The surface that this nanobody covers on its target, an FHA domain-containing protein from Sessilibacter corallicola, is formed by β-strands and neighboring loops. It combines a patch of aromatic and aliphatic side chains with a polar, threonine-rich stretch.

Target sequence: MTVPSVKENLSQWSLVANDSWIKGQRFQLAKGAQTIGRSTDATLTFPSKHLSRLHAEITVSEDFLFVTDLKSANGTFVNGKLINSAKIKPGDHIRFDQFSFVVEGPQNHA

Starting nanobody: QVQLVESGGGLVQAGGSLRLSCAASGSISNAIQPGWYRQAPGKQRELVAAIYLGGNIIYADSVKGRFTLSRDNAKNTVYLQMNSLKPEDTAVYYCNVKKYGKYWGQGTQVTVSS

The predicted pose of the binder on its target:
Amino acid sequence: MTVPSVKENLSQWSLVANDSWIKGQRFQLAKGAQTIGRSTDATLTFPSKHLSRLHAEITVSEDFLFVTDLKSANGTFVNGKLINSAKIKPGDHIRFDQFSFVVEGPQNHA
Amino acid sequence: QVQLVESGGGLVQAGGSLRLSCAASGSISNAIQPGWYRQAPGKQRELVAAIYLGGNIIYADSVKGRFTLSRDNAKNTVYLQMNSLKPEDTAVYYCNVKKYGKYWGQGTQVTVSS
């Protein structure tokens, strides 16, 4: 018996690693709120010393992506600017300390 | 509720191999980050290997080339093949699938003697 791949949680949003030992890798995002951090308690765990244990929360829907900094040690930056919370557009650059991504997402814009 | 059962740990000499299994009581086909984690005494739990949505796999630097993560969706099971084991790999190994939040297994002890 095979269990087919179920894609109901998938979104059209992805993070593409921009600089690190995983440069160029694409991480498709699930819908909903997801924490990013070094801690195994984060939803998205990346083994990078540059991430706080719980660094940021990403909230994903079909039409939007919000990023919120979770009082990280070294900050969350969108297009080079320190943020507390920001709405993200495709092509934006998100950096968690030194761990950075380019955002890919829905291409149909008003 | 989804329950996770880790198995396959044990005592092995350095250079040896073990295969860990993580059996889930329910479907894990849409898990966000199914993977294996470990915690040595006095240390924080760390990621060993995980499968991200879209299928790419990330390994910790300390295990690259020695460990292989895989899964069998028909059996709702995630595997970690551990080769060329070192004493530094000694830890309790945990499975987690991060579906509908965070789920932790009971852990399986791996002890690598020199």

All structures and binding outcomes described here are computational estimates, and none has been measured. Numbering is sequential along each chain and follows no antibody scheme.

In the starting design, Tyr52, Asn56 and Ile58 of the binder's CDR2 surround target Phe27, with binder Leu53 nearby on target Leu10 and Leu29. Gln33 of CDR1, Lys98 of CDR3 and several framework residues meet the target between Thr40 and Thr45. Each mutant is compared with its parent, the best design up to that point.

The first mutant combines Ile32 to Pro with Asn56 to Ser and is predicted to be beneficial. In CDR1, Pro32 keeps the contact with target Thr43 but gives up Ala30 and Leu44. In CDR2, Ser56 stays against target Phe27 and trades a hydrogen bond to Gln25 for one to the Arg26 backbone, while binder Leu53 gains a main-chain hydrogen bond with target Gln28. The shorter serine may let CDR2 settle closer to this strand, although the pair does not separate the two effects. Both mutations are carried forward.

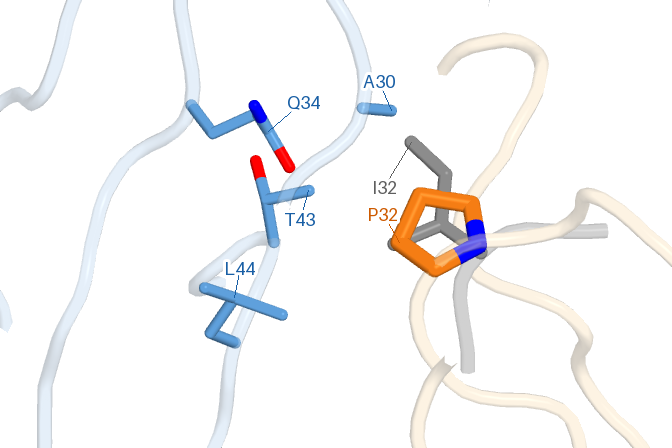
Ile32 to Pro beside target Ala30, Gln34, Thr43 and Leu44, with the old side chain gray, the new one orange and target residues blue. Here and below, any dashes link polar atoms that lie close in one sampled model; the text counts only contacts that most of the models share.

Leu53 to Trp, Ser56 to Tyr and Lys98 to Gln together are strongly disfavored by the calculation. In the parent, Leu53 rests on target Leu10, Gln28 and Ala30, Ser56 bonds to the target backbone, and Lys98 hydrogen-bonds to target Thr40, Ala42 and Thr45. The mutant cannot be placed reliably on the target. Crowding by two large rings and loss of the lysine's amino group are both plausible causes.

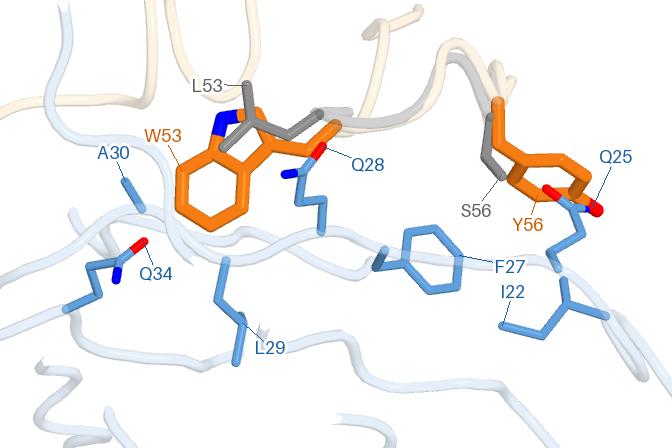
Leu53 to Trp and Ser56 to Tyr, laid onto the parent's pose near target Gln25, Phe27, Gln28 and Ala30.

Tyr52 to Phe is predicted to be helpful and gives the next parent. The tyrosine lies against target Phe27 and Phe46 and hydrogen-bonds to the Thr45 backbone. Phenylalanine loses that bond, keeps both aromatic contacts and adds target Leu44, while binder Ile58 loses target Ile22 and Pro47. In such nonpolar surroundings, stripping water from a hydroxyl probably costs more than its hydrogen bond returns.

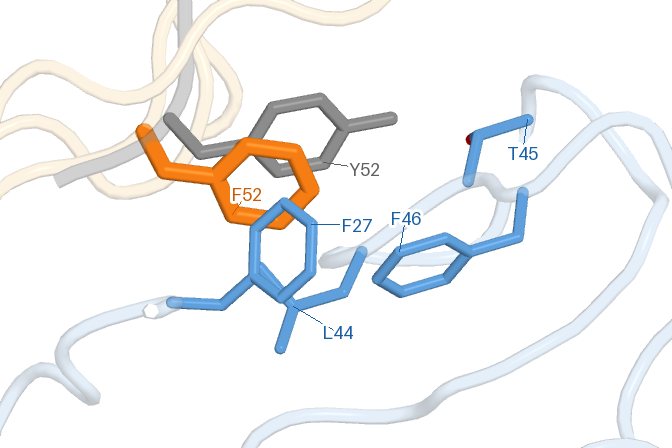
Tyr52 to Phe among target Phe27, Leu44, Thr45 and Phe46.

Pairing Phe52 to Leu with Leu53 to Ile is predicted to be highly deleterious. The parent's residues cover target Phe27, Leu44, Phe46 and the segment from Gln28 to Ala30, whereas the mutant yields no dependable complex. Both replacements are still hydrophobic, which suggests that shape matters at one or both of these CDR2 positions.

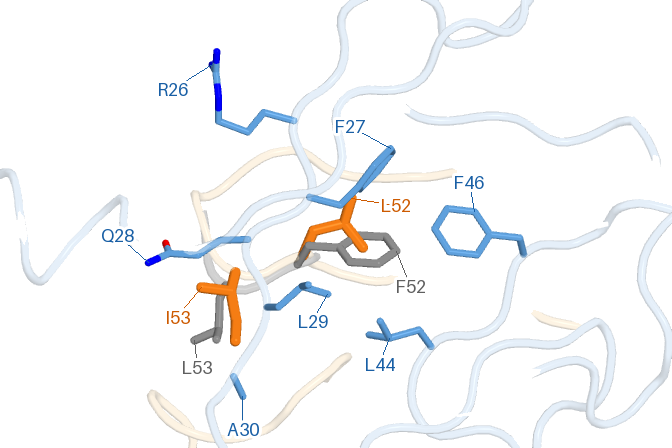
Phe52 to Leu and Leu53 to Ile, superimposed on the parent's pose beside target Phe27, Leu29, Leu44 and Phe46.

A mutant with Ser56 to Thr, Ile57 to Leu and Lys98 to Tyr is predicted to be very harmful. Thr56 preserves the bond to the target Arg26 backbone, and binder residue 57 only grazes target Gln25 before and after. Tyr98, however, loses the lysine's hydrogen bonds to target Thr40, Ala42, Thr43 and Thr45 and merely brushes Pro4. The binder shifts, and its Lys99 now bonds to target Thr45. Loss of the Lys98 network is the likeliest cause, though it is not isolated here.

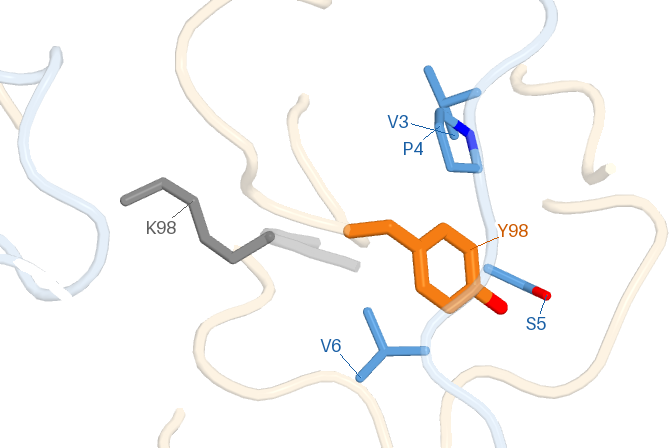
Lys98 to Tyr near target Val3, Pro4, Ser5 and Val6, with the parent laid onto the mutant's pose.

The combination of Pro34 to Ala, Lys99 to Thr and Tyr100 to Arg is favored by the calculation and becomes the parent. None of these CDR1 and CDR3 positions touches the target consistently, before or after. Elsewhere, binder Tyr37 gains packing and a hydrogen bond with target Thr45, and binder Lys98 settles against target Ala42. Binder Gln33 loses target Leu44, and binder Arg45 loses its hydrogen bond to target Thr40 and salt bridge to Asp41. The benefit appears indirect, perhaps through loop conformation, and cannot be assigned to one mutation.

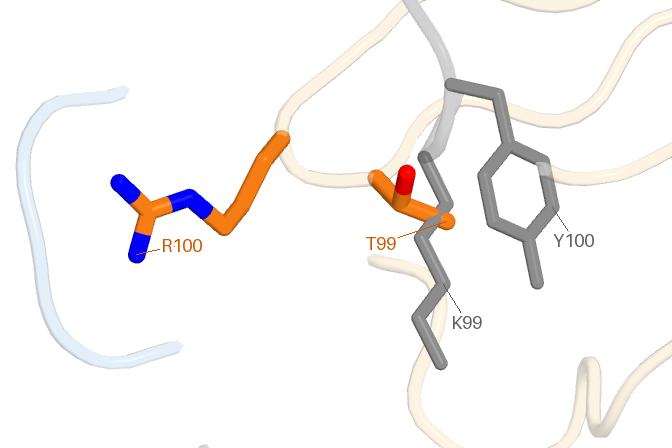
Lys99 to Thr and Tyr100 to Arg, with the parent laid onto the mutant's pose and no target residue close enough to draw.

Changing Leu53 to His, Gly54 to Thr and Ile58 to Leu is predicted to be strongly deleterious. In the parent, Leu53 contacts target Leu10 and Gln28 through Ala30, Gly54 skims target Gln28, and Ile58 lies on target Trp21, Ile22, Phe27 and Phe46. The mutant's placement is too uncertain to read contacts from. Added polarity at 53, lost backbone freedom at 54 or altered branching at 58 could each disturb CDR2.

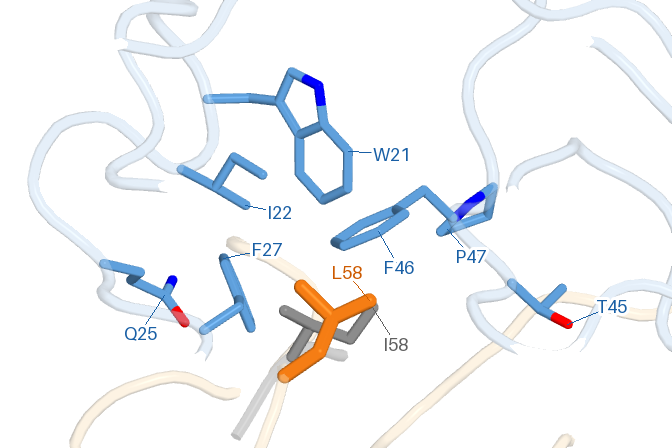
Ile58 to Leu near target Trp21, Ile22, Phe27, Phe46 and Pro47.

Ile57 to Phe is predicted to be harmful. Both residues at this CDR2 position hydrogen-bond to target Gln25 through their backbone, so the contacts do not explain the difference.

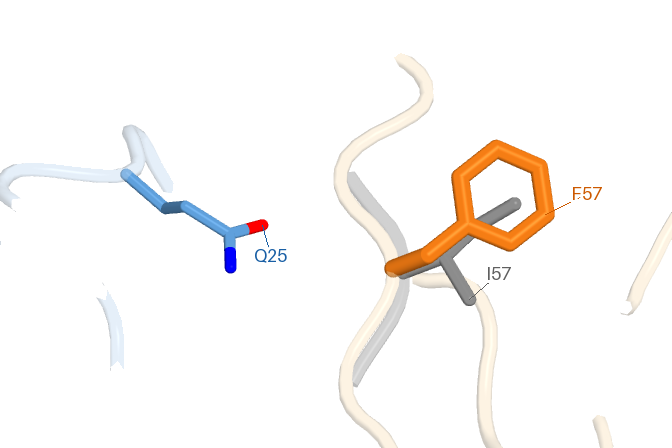
Ile57 to Phe beside target Gln25.

Phe52 to Asp with Ser56 to Asp is heavily disfavored. No trustworthy arrangement replaces the parent's, in which both positions touch target Phe27 and Ser56 bonds to the target Arg26 backbone. Carboxylates are costly to bury and normally cannot donate hydrogen bonds, so either could be a poor match for this surface.

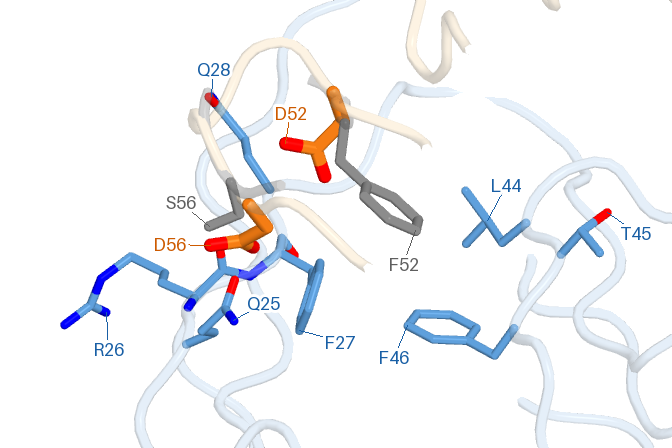
Phe52 to Asp and Ser56 to Asp, laid onto the parent's pose near target Arg26, Phe27, Leu44 and Phe46.

Asn30 to Tyr, in CDR1, is predicted to be neutral and is not retained. A backbone hydrogen bond to target Asn9 gives way to packing against target Lys7 and Leu10, apparently an even exchange.

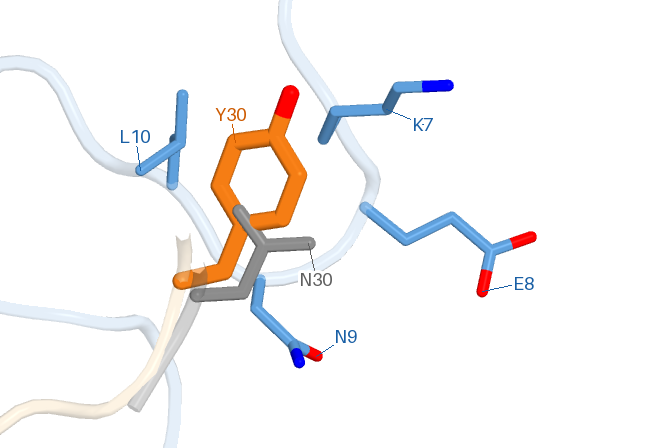
Asn30 to Tyr alongside target Lys7, Glu8, Asn9 and Leu10.

Reverting Phe52 to Tyr is predicted to be deleterious. The hydrogen bond to the target Thr45 backbone returns and the contact with Leu44 disappears. Binder Leu47 and Lys98 also lose packing against target Thr45 and Ala42, respectively. The calculation thus prefers the ring without a hydroxyl in two different backgrounds, showing that an extra hydrogen bond need not improve a design.

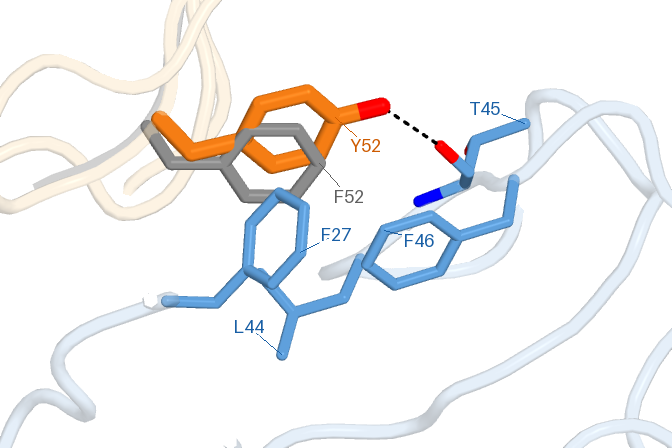
Phe52 to Tyr among target Phe27, Leu44, Thr45 and Phe46.

Ile57 to Val is predicted to be harmless, and the parent stays. The backbone bond to target Gln25 persists, although binder Tyr37 loses target Thr45 and binder Arg45 loses target Thr40. Taken with the phenylalanine result, this suggests that position 57 accommodates a compact, β-branched residue better than a large ring.

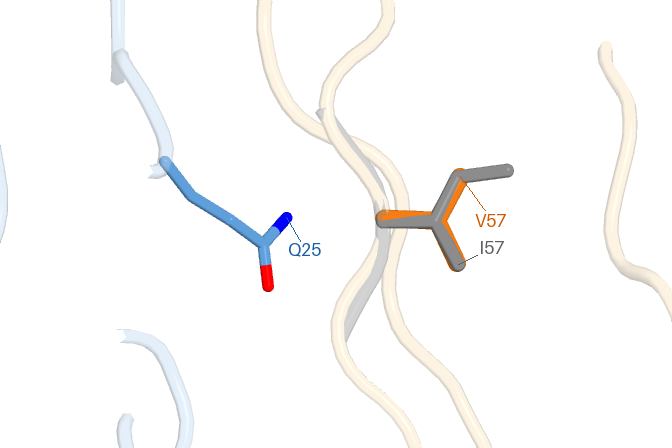
Ile57 to Val beside target Gln25.

Lys102 to Asn, in CDR3, is neither favored nor disfavored and is not carried forward. The lysine lies against target Asp41 and Ala42, whereas asparagine hydrogen-bonds to the Thr40 backbone. A positive charge at this position seems dispensable despite the nearby aspartate.

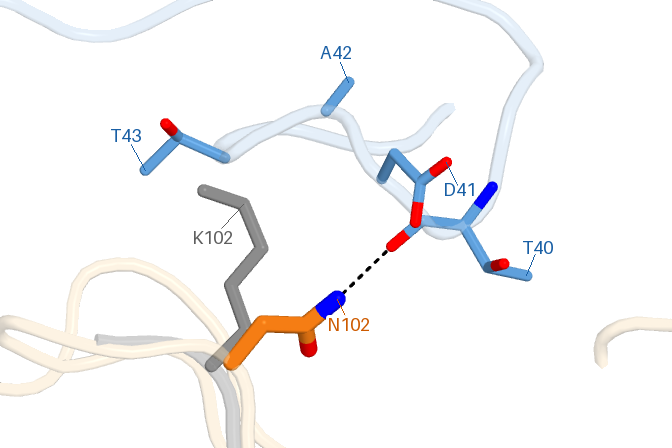
Lys102 to Asn near target Thr40, Asp41, Ala42 and Thr43.

Returning Ser56 to Asn is disfavored by the calculation. Contact with target Phe27 remains, but the hydrogen bond moves from the Arg26 backbone back to Gln25, and binder Leu47 loses target Thr45. This mutant isolates one of the first two mutations and supports a contribution from serine itself, plausibly because its short side chain suits a bond to the strand's main chain.

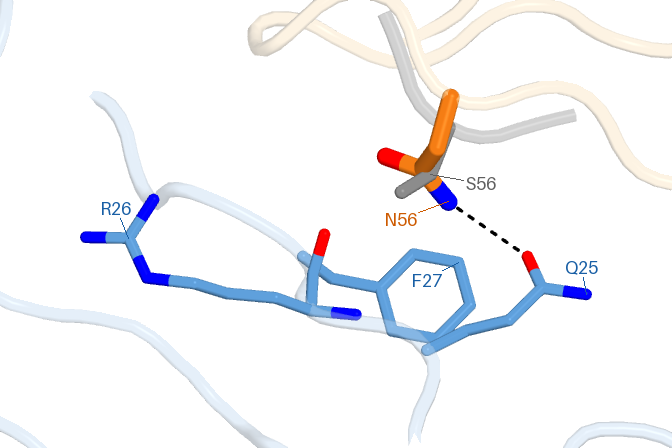
Ser56 to Asn against target Gln25, Arg26 and Phe27.

Pro32 to Tyr is predicted to be harmful. The ring keeps the proline's contact with target Thr43 and also reaches Ala30 and Gln34, but binder Leu53 loses target Gln28 and binder Arg45 loses target Thr40. Extra bulk in CDR1 may gain local contact at the expense of the fit elsewhere.

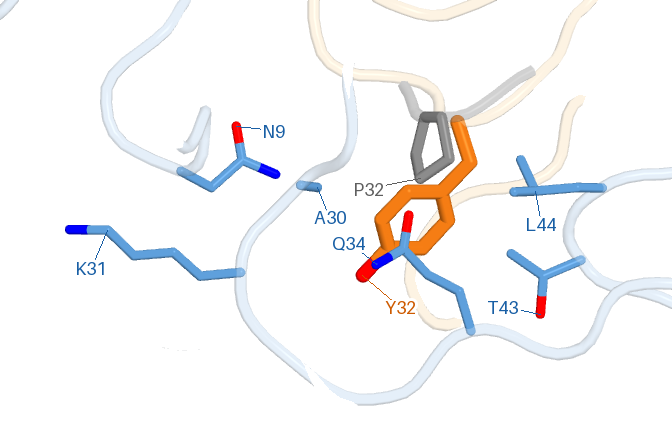
Pro32 to Tyr near target Ala30, Gln34, Thr43 and Leu44.

Leu53 to Arg is predicted to be severely deleterious. Leucine fits against target Leu10, Gln28, Leu29 and Ala30, whereas arginine makes only glancing contact with Gln28 and Ala30. A new contact between binder Ser56 and target Gln25 does not compensate. The long, charged side chain probably cannot replace nonpolar packing against the two target leucines.

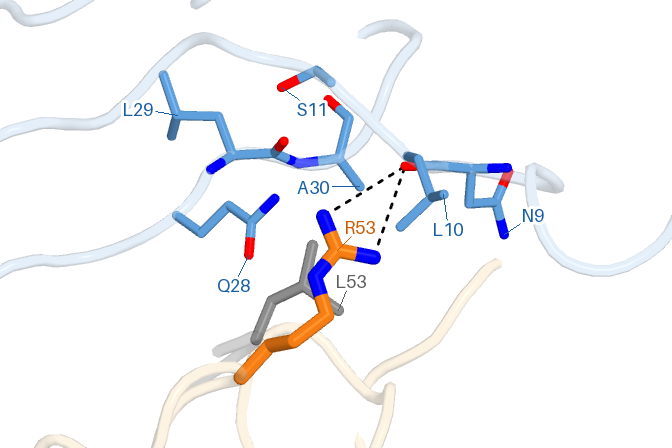
Leu53 to Arg near target Leu10, Gln28, Leu29 and Ala30.

Phe52 to Leu together with Leu53 to Met is strongly disfavored. The parent's side chains span the target's hydrophobic patch from Leu10 to Phe46, but no credible binding mode emerges for the mutant. Both mutants containing Leu52 fare badly, consistent with a need for the aromatic ring, although each also replaces Leu53.

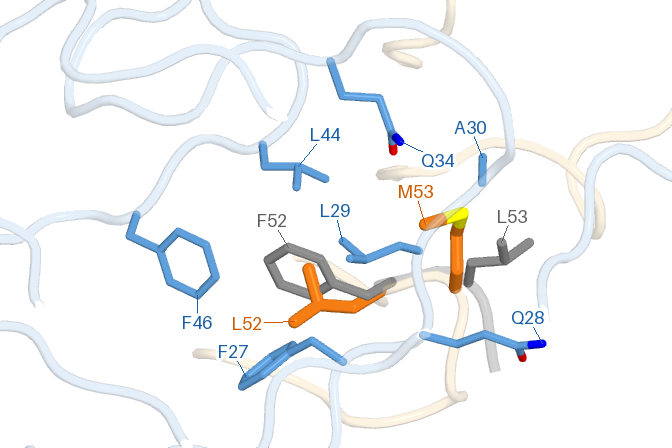
Phe52 to Leu and Leu53 to Met, superimposed on the parent's pose near target Phe27, Leu29, Leu44 and Phe46.

The best design overall carries Ile32 to Pro, Pro34 to Ala, Tyr52 to Phe, Asn56 to Ser, Lys99 to Thr and Tyr100 to Arg. It is predicted to be far better than the starting nanobody, and its interface is modelled with confidence.

Final nanobody: QVQLVESGGGLVQAGGSLRLSCAASGSISNAPQAGWYRQAPGKQRELVAAIFLGGSIIYADSVKGRFTLSRDNAKNTVYLQMNSLKPEDTAVYYCNVKTRGKYWGQGTQVTVSS

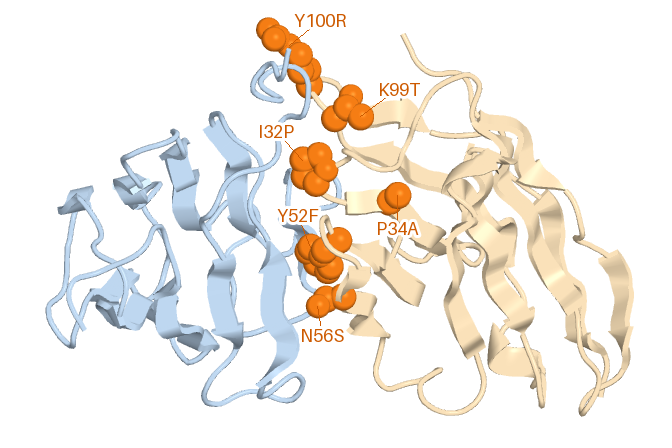
The final complex, with the target pale blue, the binder pale orange and side chains that differ from the start shown as orange spheres.

Against this target, the predictions favor a closely fitted, largely hydrophobic CDR2. Binder position 52 does best with phenylalanine against target Phe27, Leu44 and Phe46, position 53 with leucine against target Leu10 and Leu29, and position 56 with a small serine that bonds to the target Arg26 backbone. Binder Ile58 covers the aromatic patch around target Trp21, and binder Lys98 donates hydrogen bonds to target Thr40, Ala42 and Thr45. Both appear worth keeping, though neither is mutated alone. Binder Gln33 and the framework residues Tyr37, Arg45, Leu47 and Trp104 complete the cover over target Thr40 and Thr45.

Binder positions 30 and 102 tolerate the replacements tried, and 57 accepts valine. The predictions disfavor a ring hydroxyl at 52, arginine at 53, asparagine at 56 and large rings at 32 or 57. They also weigh against changing 52 and 53 together, even to other hydrophobic residues.